# Mutations in a minibinder against a winged helix DNA-binding domain-containing protein

The target is a winged helix DNA-binding domain-containing protein from *Polynucleobacter meluiroseus*.

Target sequence: MEFINIMENTRFKKELPSYLRFIQLVESIGLMKLSPELDDLEAHLLDRIAINALSGTHVQIGEMLALSQLGSQATIHNRIKRLTANGYLSVRIDQADARRKYLIPTSLAKKRFDVLSKALNKAVLGA

Starting binder: SEEDELVEVVRRIQNGQRVSRRALSRAVKYVAKLVKELEKEGGEEAAELAFELLGILLTLYHYAKRRYPSIARRIRAVFRILVEQILRR

Structure prediction before any mutation:
Amino acid sequence: MEFINIMENTRFKKELPSYLRFIQLVESIGLMKLSPELDDLEAHLLDRIAINALSGTHVQIGEMLALSQLGSQATIHNRIKRLTANGYLSVRIDQADARRKYLIPTSLAKKRFDVLSKALNKAVLGA
Amino acid sequence: SEEDELVEVVRRIQNGQRVSRRALSRAVKYVAKLVKELEKEGGEEAAELAFELLGILLTLYHYAKRRYPSIARRIRAVFRILVEQILRR
């Protein structure tokens, strides 16, 4: 194969652990610019919200703001607003109590998780 | 050879050395050719080479993104082709 000569003079490699292949593939998908990009905090918040939604529990905005280990309330609120503006979340207001606002992952969020799940599976060669 | 040219471009970038626009453009064209040839290959060896090409494209892209925007756009187009191949395998 032509690639044997190519690889003699480079250091990135067929020897990458599957996790790092996954990270490379995720970066490459992001560079295709098919959807709004997320920073690390946005991605983490979206993951948490989606895990709860898949378990049958919708997350209130206040519950996310209480996660002080992730950042200040203002920072977390800003990121939730950006996730909503970029189409990853919607907000549902409780009919019985307008103070309760629930965060709902959208179809764009589901598409993101499907693509990331495919990338994870493909990064594990020989599986 | 085109292979030797690609190897030298990647080596220079990884060593912090400069690469001319023409040399970078030729390297991208050659990688695009390899990506097309790989499209009909299967198996674990082909998958390994696909990920090696992905790493090469990332190296070329990070060098090009602020220096040569038109070449960076060409590299993103090759990403689409290669990523779709990987996800389909």

All structures and changes in binding reported here are predicted, not measured.

## V7F, L49M and L87M

This design has higher predicted affinity than the starting binder and becomes the parent sequence. On binder helix 1, Phe7 reaches target Arg11 and Phe12, where valine made no steady contact. On helix 3, Met49 trades target Phe3 for Met7 and Phe12. On helix 4, Met87 keeps target Lys118 and Ala119 and adds a backbone hydrogen bond to Lys118. Fuller hydrophobic packing around target Phe12 may explain the gain, although no mutation is isolated.

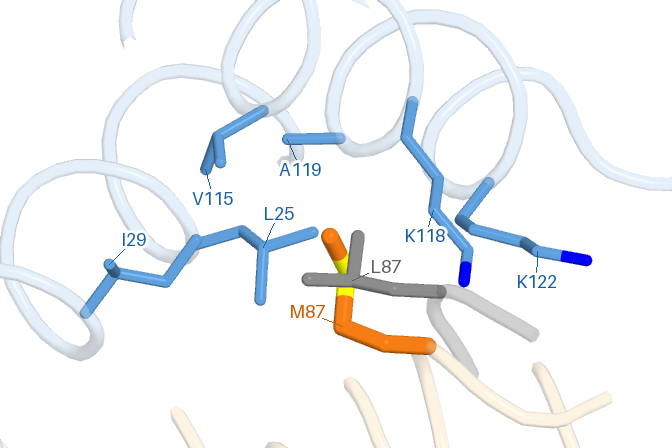
L87M beside target Lys118 and Ala119, with the old side chain gray, the new one orange and target residues blue. The close-ups each come from a single predicted structure, whose polar contacts are dashed; the discussion ignores those that don't recur across predictions.

## E44Q and F79Y

Against the parent sequence, this pair is expected to lose on binding. Position 44 on helix 3 only grazes target Leu125 and Gly126 as either residue. Tyr79 on helix 4 rests on target Ser28 and Leu31, as phenylalanine did. The contacts do not explain the loss.

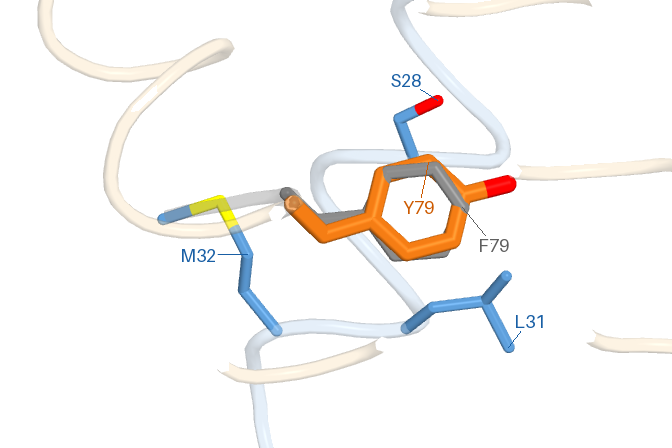
F79Y with target Ser28, Leu31 and Met32.

## E45N and L54Y

This design is predicted to bind far less favorably than the parent sequence, and no reliable complex emerges. Both positions lie on helix 3. Glu45 hardly reached target Met7, whereas Leu54 lay against target Gln24, Leu25 and Ser28, where a tyrosine ring may be too bulky.

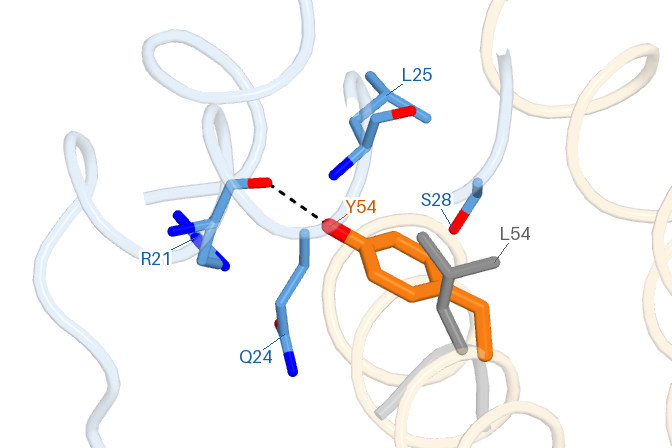
L54Y with target Gln24, Leu25 and Ser28.

## L58N and Y61H

These helix 3 mutations are predicted to destabilize the complex. Leu58 packed against target Gln24 and Glu27, and Tyr61 against target Leu31. Neither smaller, polar replacement holds a steady contact, and binder His62 loses its hydrogen bond to target Glu27.

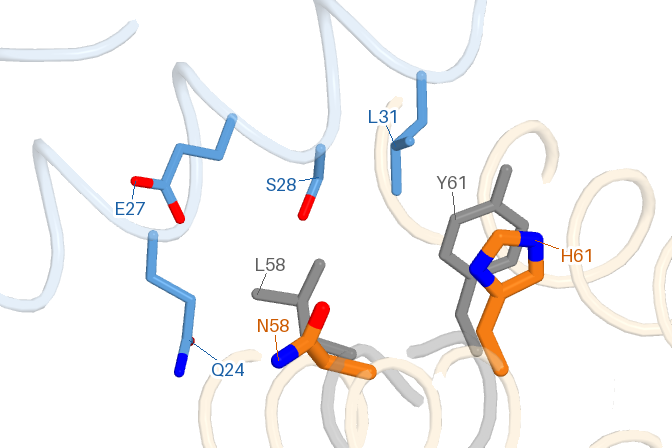
L58N and Y61H with target Gln24, Glu27 and Leu31.

## L6R and R89W

The modelled complex is much weaker with this pair, and the binder shifts position. Arg6 on helix 1 loses leucine's marginal contact with target Phe12. Terminal Trp89 retains the hydrogen bond to target Lys122, which uses the binder's backbone. Binder Glu3 and Asp4 lose their salt bridges to target Arg11, perhaps because the added positive charge disturbs helix 1.

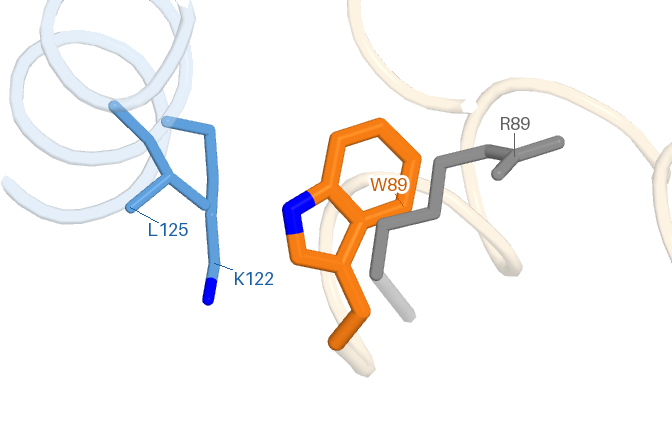
R89W with target Lys122 and Leu125.

## Y30H, L34F and F51I

Predicted affinity falls sharply, and the binder's placement becomes uncertain. On helix 2, Tyr30 skimmed target Ile6, while Leu34 contacted target Phe3, Ile6 and Phe12. On helix 3, Phe51 bridged two target helices, touching Arg21, Leu25, Lys122 and Ala123, as well as nearby Leu125. Isoleucine may underfill that site, or Phe34 may crowd its own.

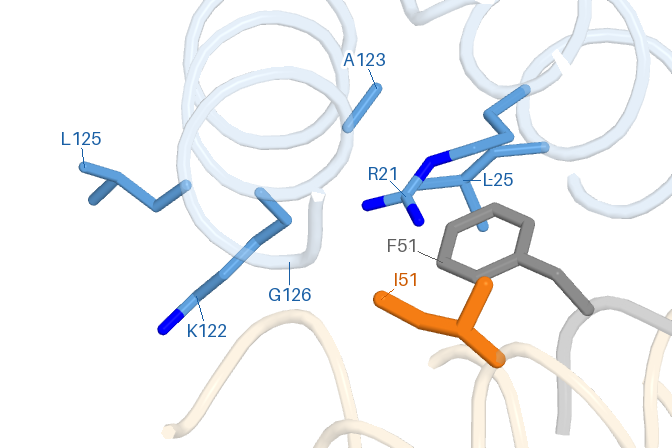
F51I with target Arg21, Leu25, Lys122, Ala123 and Leu125.

## F7Y and F79D

This design roughly ties with the parent sequence on predicted binding and is not kept. Tyr7 holds target Arg11 but loses Phe12. Asp79 gives up target Leu31 and hydrogen-bonds to Ser28, while binder Arg80 loses a hydrogen bond to the target Met32 backbone. Gains and losses may cancel, and position 79 appears not to need a ring.

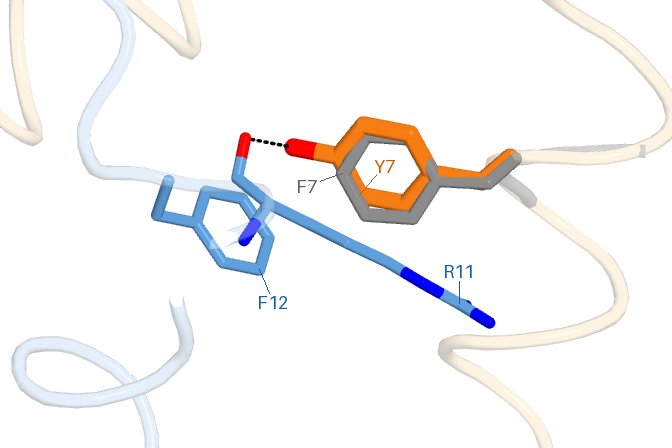
F7Y with target Arg11 and Phe12.

## F7I and E52P

This variant is computed to bind less favorably than the parent sequence. Ile7 leaves target Arg11 and Phe12 and merely brushes Ile6 and Thr10. On helix 3, Glu52 lay along target Phe12, Lys13 and Lys14 and hydrogen-bonded to the Lys14 backbone. Pro52 touches target Met7 and Lys13, cannot make that bond and may distort the helix. Binder Leu34 and Met49 also lose target Phe12.

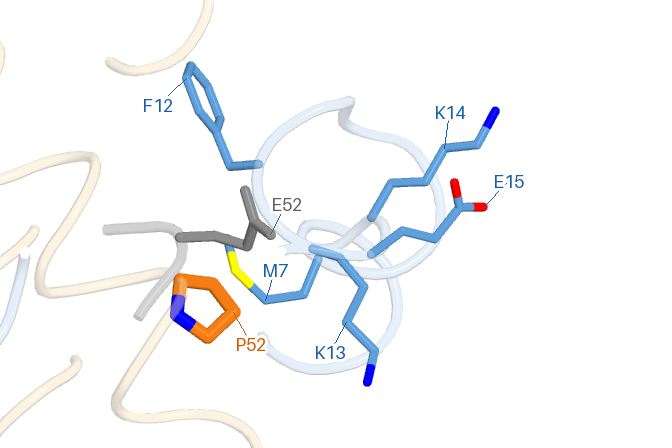
E52P with target Met7, Phe12, Lys13 and Lys14.

## L54K and F79W

These mutations are predicted to destabilize the complex severely, leaving no dependable binding mode. Leu54 and Phe79 both contacted the target helix at Ser28. Lysine may bury a charge near target Leu25, and tryptophan may be too large beside target Leu31.

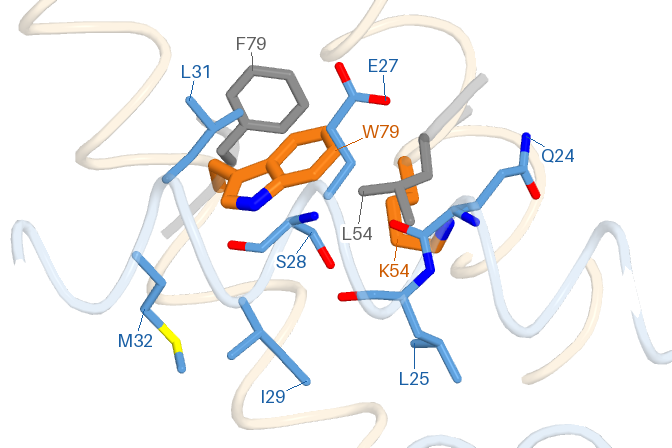
F79W and L54K with target Gln24, Leu25, Ser28 and Leu31.

## L38Y and F51Q

This design is expected to bind far less tightly than the parent sequence, and its position on the target is unresolved. Leu38 on helix 2 packed against target Phe3, where tyrosine may not fit. Polar Gln51 probably cannot replace the ring that lay against target Leu25, Ala123 and Leu125.

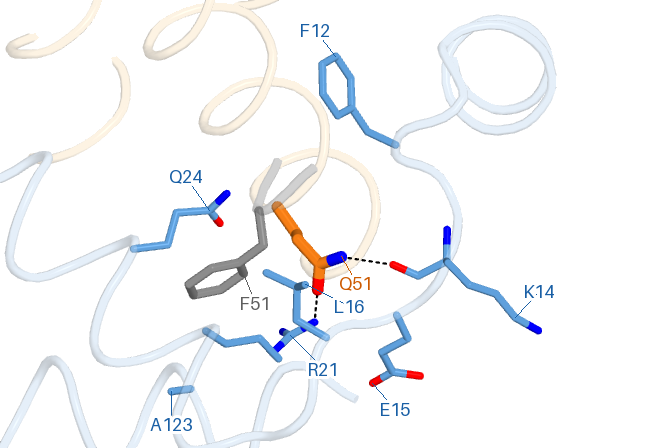
F51Q with target Arg21, Gln24 and Ala123.

## E48K and L54I

Predicted affinity rises, and this design becomes the parent sequence. On helix 3, Lys48 keeps target Leu125 and forms a salt bridge with target Glu15, which glutamate would tend to repel. Binder Glu45 gains a salt bridge to target Lys13, and Glu52 a hydrogen bond to the Glu15 backbone. Ile54 retains target Gln24 but loses Leu25 and Ser28, so charge pairing is the more plausible source of the gain.

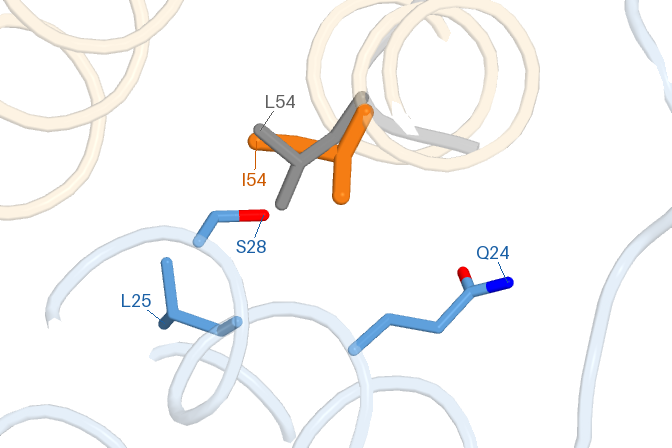
L54I with target Gln24, Leu25 and Ser28.

## D4N and L34R

Against the parent sequence, this pair is expected to lose heavily on binding, and the binder moves. Neutral Asn4 on helix 1 loses aspartate's salt bridge to target Arg11. Arg34 abandons target Phe3, Ile6 and Phe12, a hydrophobic patch poorly suited to a charge.

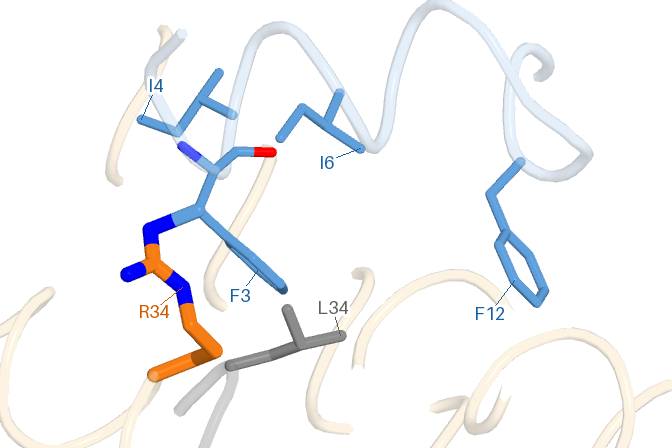
L34R with target Phe3, Ile6 and Phe12.

## K48E and F51E

This design is predicted to bind much less favorably than the parent sequence. Glu48 loses target Leu125 and the salt bridge to Glu15. Glu51 only grazes target Arg21 and Gly126, giving up the ring's broad packing. Earlier parent sequences tolerated Glu48, which suggests that F51E accounts for much of the loss.

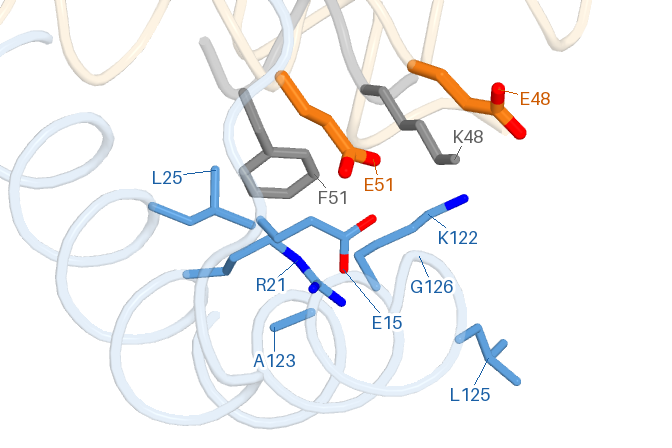
F51E and K48E with target Glu15, Arg21, Leu25 and Leu125.

## F7Q and R76L

This pair destabilizes the modelled complex. On helix 4, Leu76 packs against target Leu31, which arginine scarcely reached. Gln7 keeps target Arg11 but loses Phe12, and binder Asp4 loses its salt bridge to Arg11. A looser hold on this target loop may outweigh the new contact.

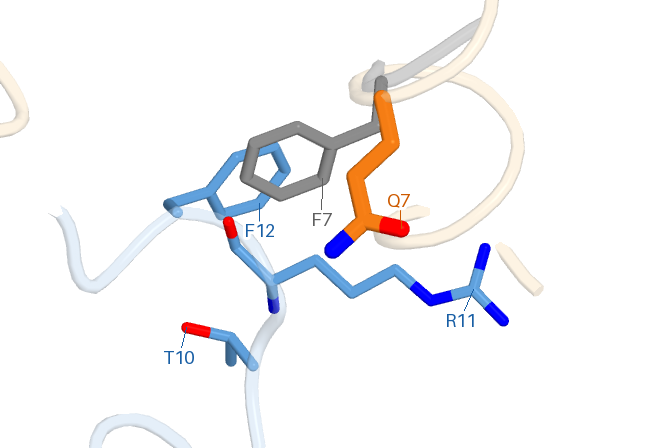
F7Q with target Arg11 and Phe12.

## F7V, L58Q and M87L

This design is predicted to bind far less tightly than the parent sequence, with no reliable arrangement on the target. Two mutations restore starting residues, removing the ring beside target Phe12 and the methionine against target Ile29, Lys118 and Ala119. The third makes the contact with target Gln24 and Glu27 polar. Their separate costs are unknown.

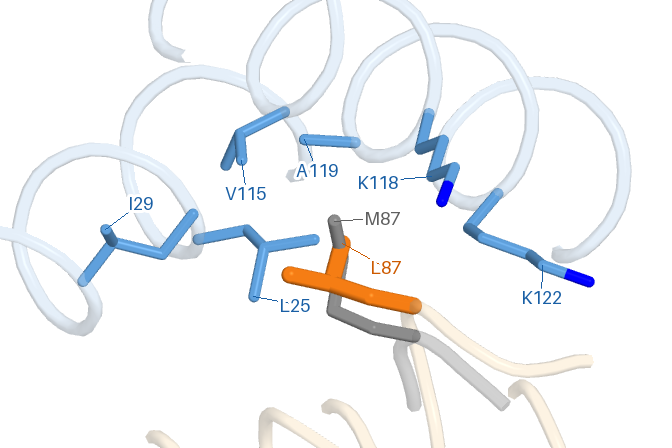
M87L with target Ile29, Lys118 and Ala119.

## F7V, L34I and H62R

Predicted affinity drops steeply. Val7 still touches target Arg11 and Phe12, but Ile34 keeps only target Ile6, losing Phe3 and Phe12. On helix 3, Arg62 replaces a hydrogen bond to target Glu27 with a salt bridge, while binder Glu45 loses its own to target Lys13. Thinner hydrophobic packing may be responsible.

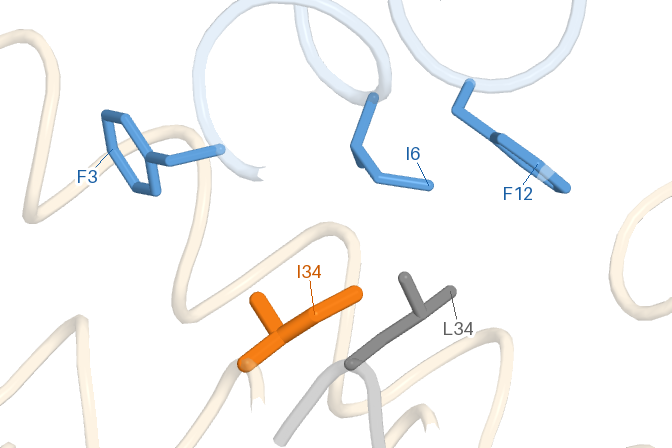
L34I with target Phe3, Ile6 and Phe12.

## E3L and F79V

This pair wins on predicted binding and becomes the parent sequence. On helix 1, Leu3 packs against target Asn9 and Phe12, giving up glutamate's hydrogen bond to Asn9 and salt bridge to Arg11. Val79 keeps target Ser28 but loses Leu31. Binder Met49 gains target Phe3, while Leu34 loses target Phe12 and Lys48 loses Glu15. Leucine may suit target Phe12 better, but the contacts do not clearly explain the gain.

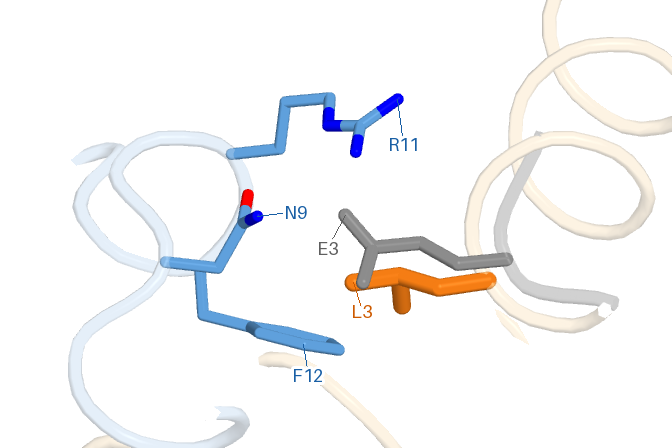
E3L with target Asn9, Arg11 and Phe12.

## E44Q and L58F

This design is computed to bind less favorably than the parent sequence. Position 44 remains peripheral, near target Leu125 and Gly126. Phe58 keeps target Glu27 but trades Gln24 for Leu31, and binder His62 loses its hydrogen bond to Glu27, possibly through crowding.

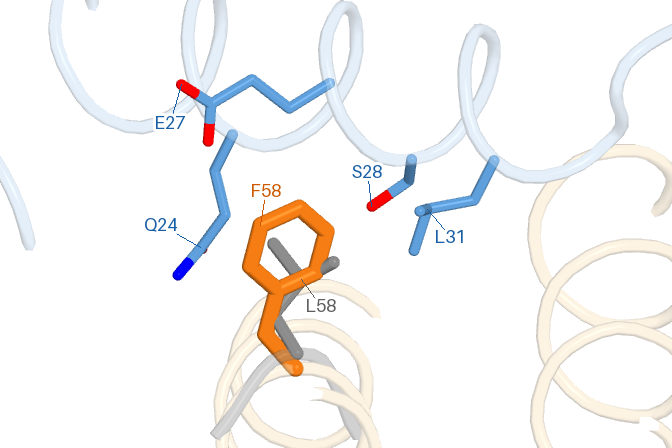
L58F with target Gln24, Glu27 and Leu31.

## Final design

The best design carries E3L, V7F, E48K, L49M, L54I, F79V and L87M. Its predicted binding is far better than that of the starting binder, and its interface is modelled with confidence.

Final sequence: SELDELFEVVRRIQNGQRVSRRALSRAVKYVAKLVKELEKEGGEEAAKMAFELIGILLTLYHYAKRRYPSIARRIRAVVRILVEQIMRR

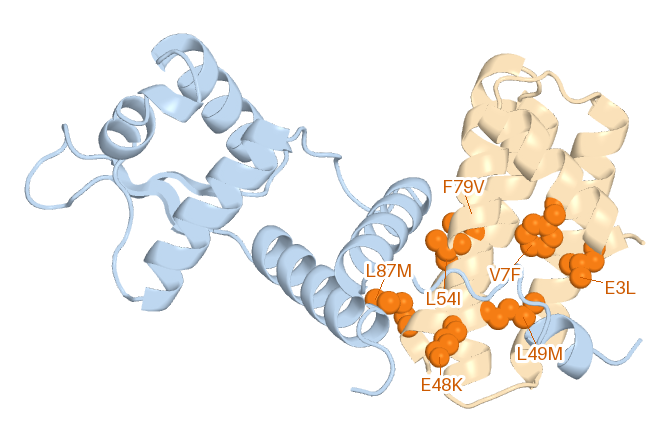
The whole final complex, with the target pale blue, the binder pale orange and side chains that differ from the start as orange spheres.

## What the predictions favor

Because mutations come in groups, preferences at single positions are inferences. The predictions favor hydrophobic cover over target Phe3, Ile6, Met7 and Phe12, supplied by binder Leu3, Phe7, Leu34, Leu38 and Met49. Binder Phe51 is favored between target Leu25 and Ala123, and every design replacing it fares far worse. Along the target helix from Gln24 to Met32, medium aliphatic residues suit binder positions 54 and 58, and valine is sufficient at 79. Binder Tyr61, Val83, Ile86 and Met87 extend the packing across target Leu31, Met32, Leu25 and Lys118.

Favored polar contacts join binder Asp4 to target Arg11, Glu45 to Lys13, Glu52 to the Lys14 backbone and His62 to Glu27. Lysine is favored at binder position 48, although its salt bridge is absent from the final model. The predictions argue against charges at binder positions 34, 51 and 54, polar residues at 58, proline at 52, and added rings at 34, 38, 54 and 58.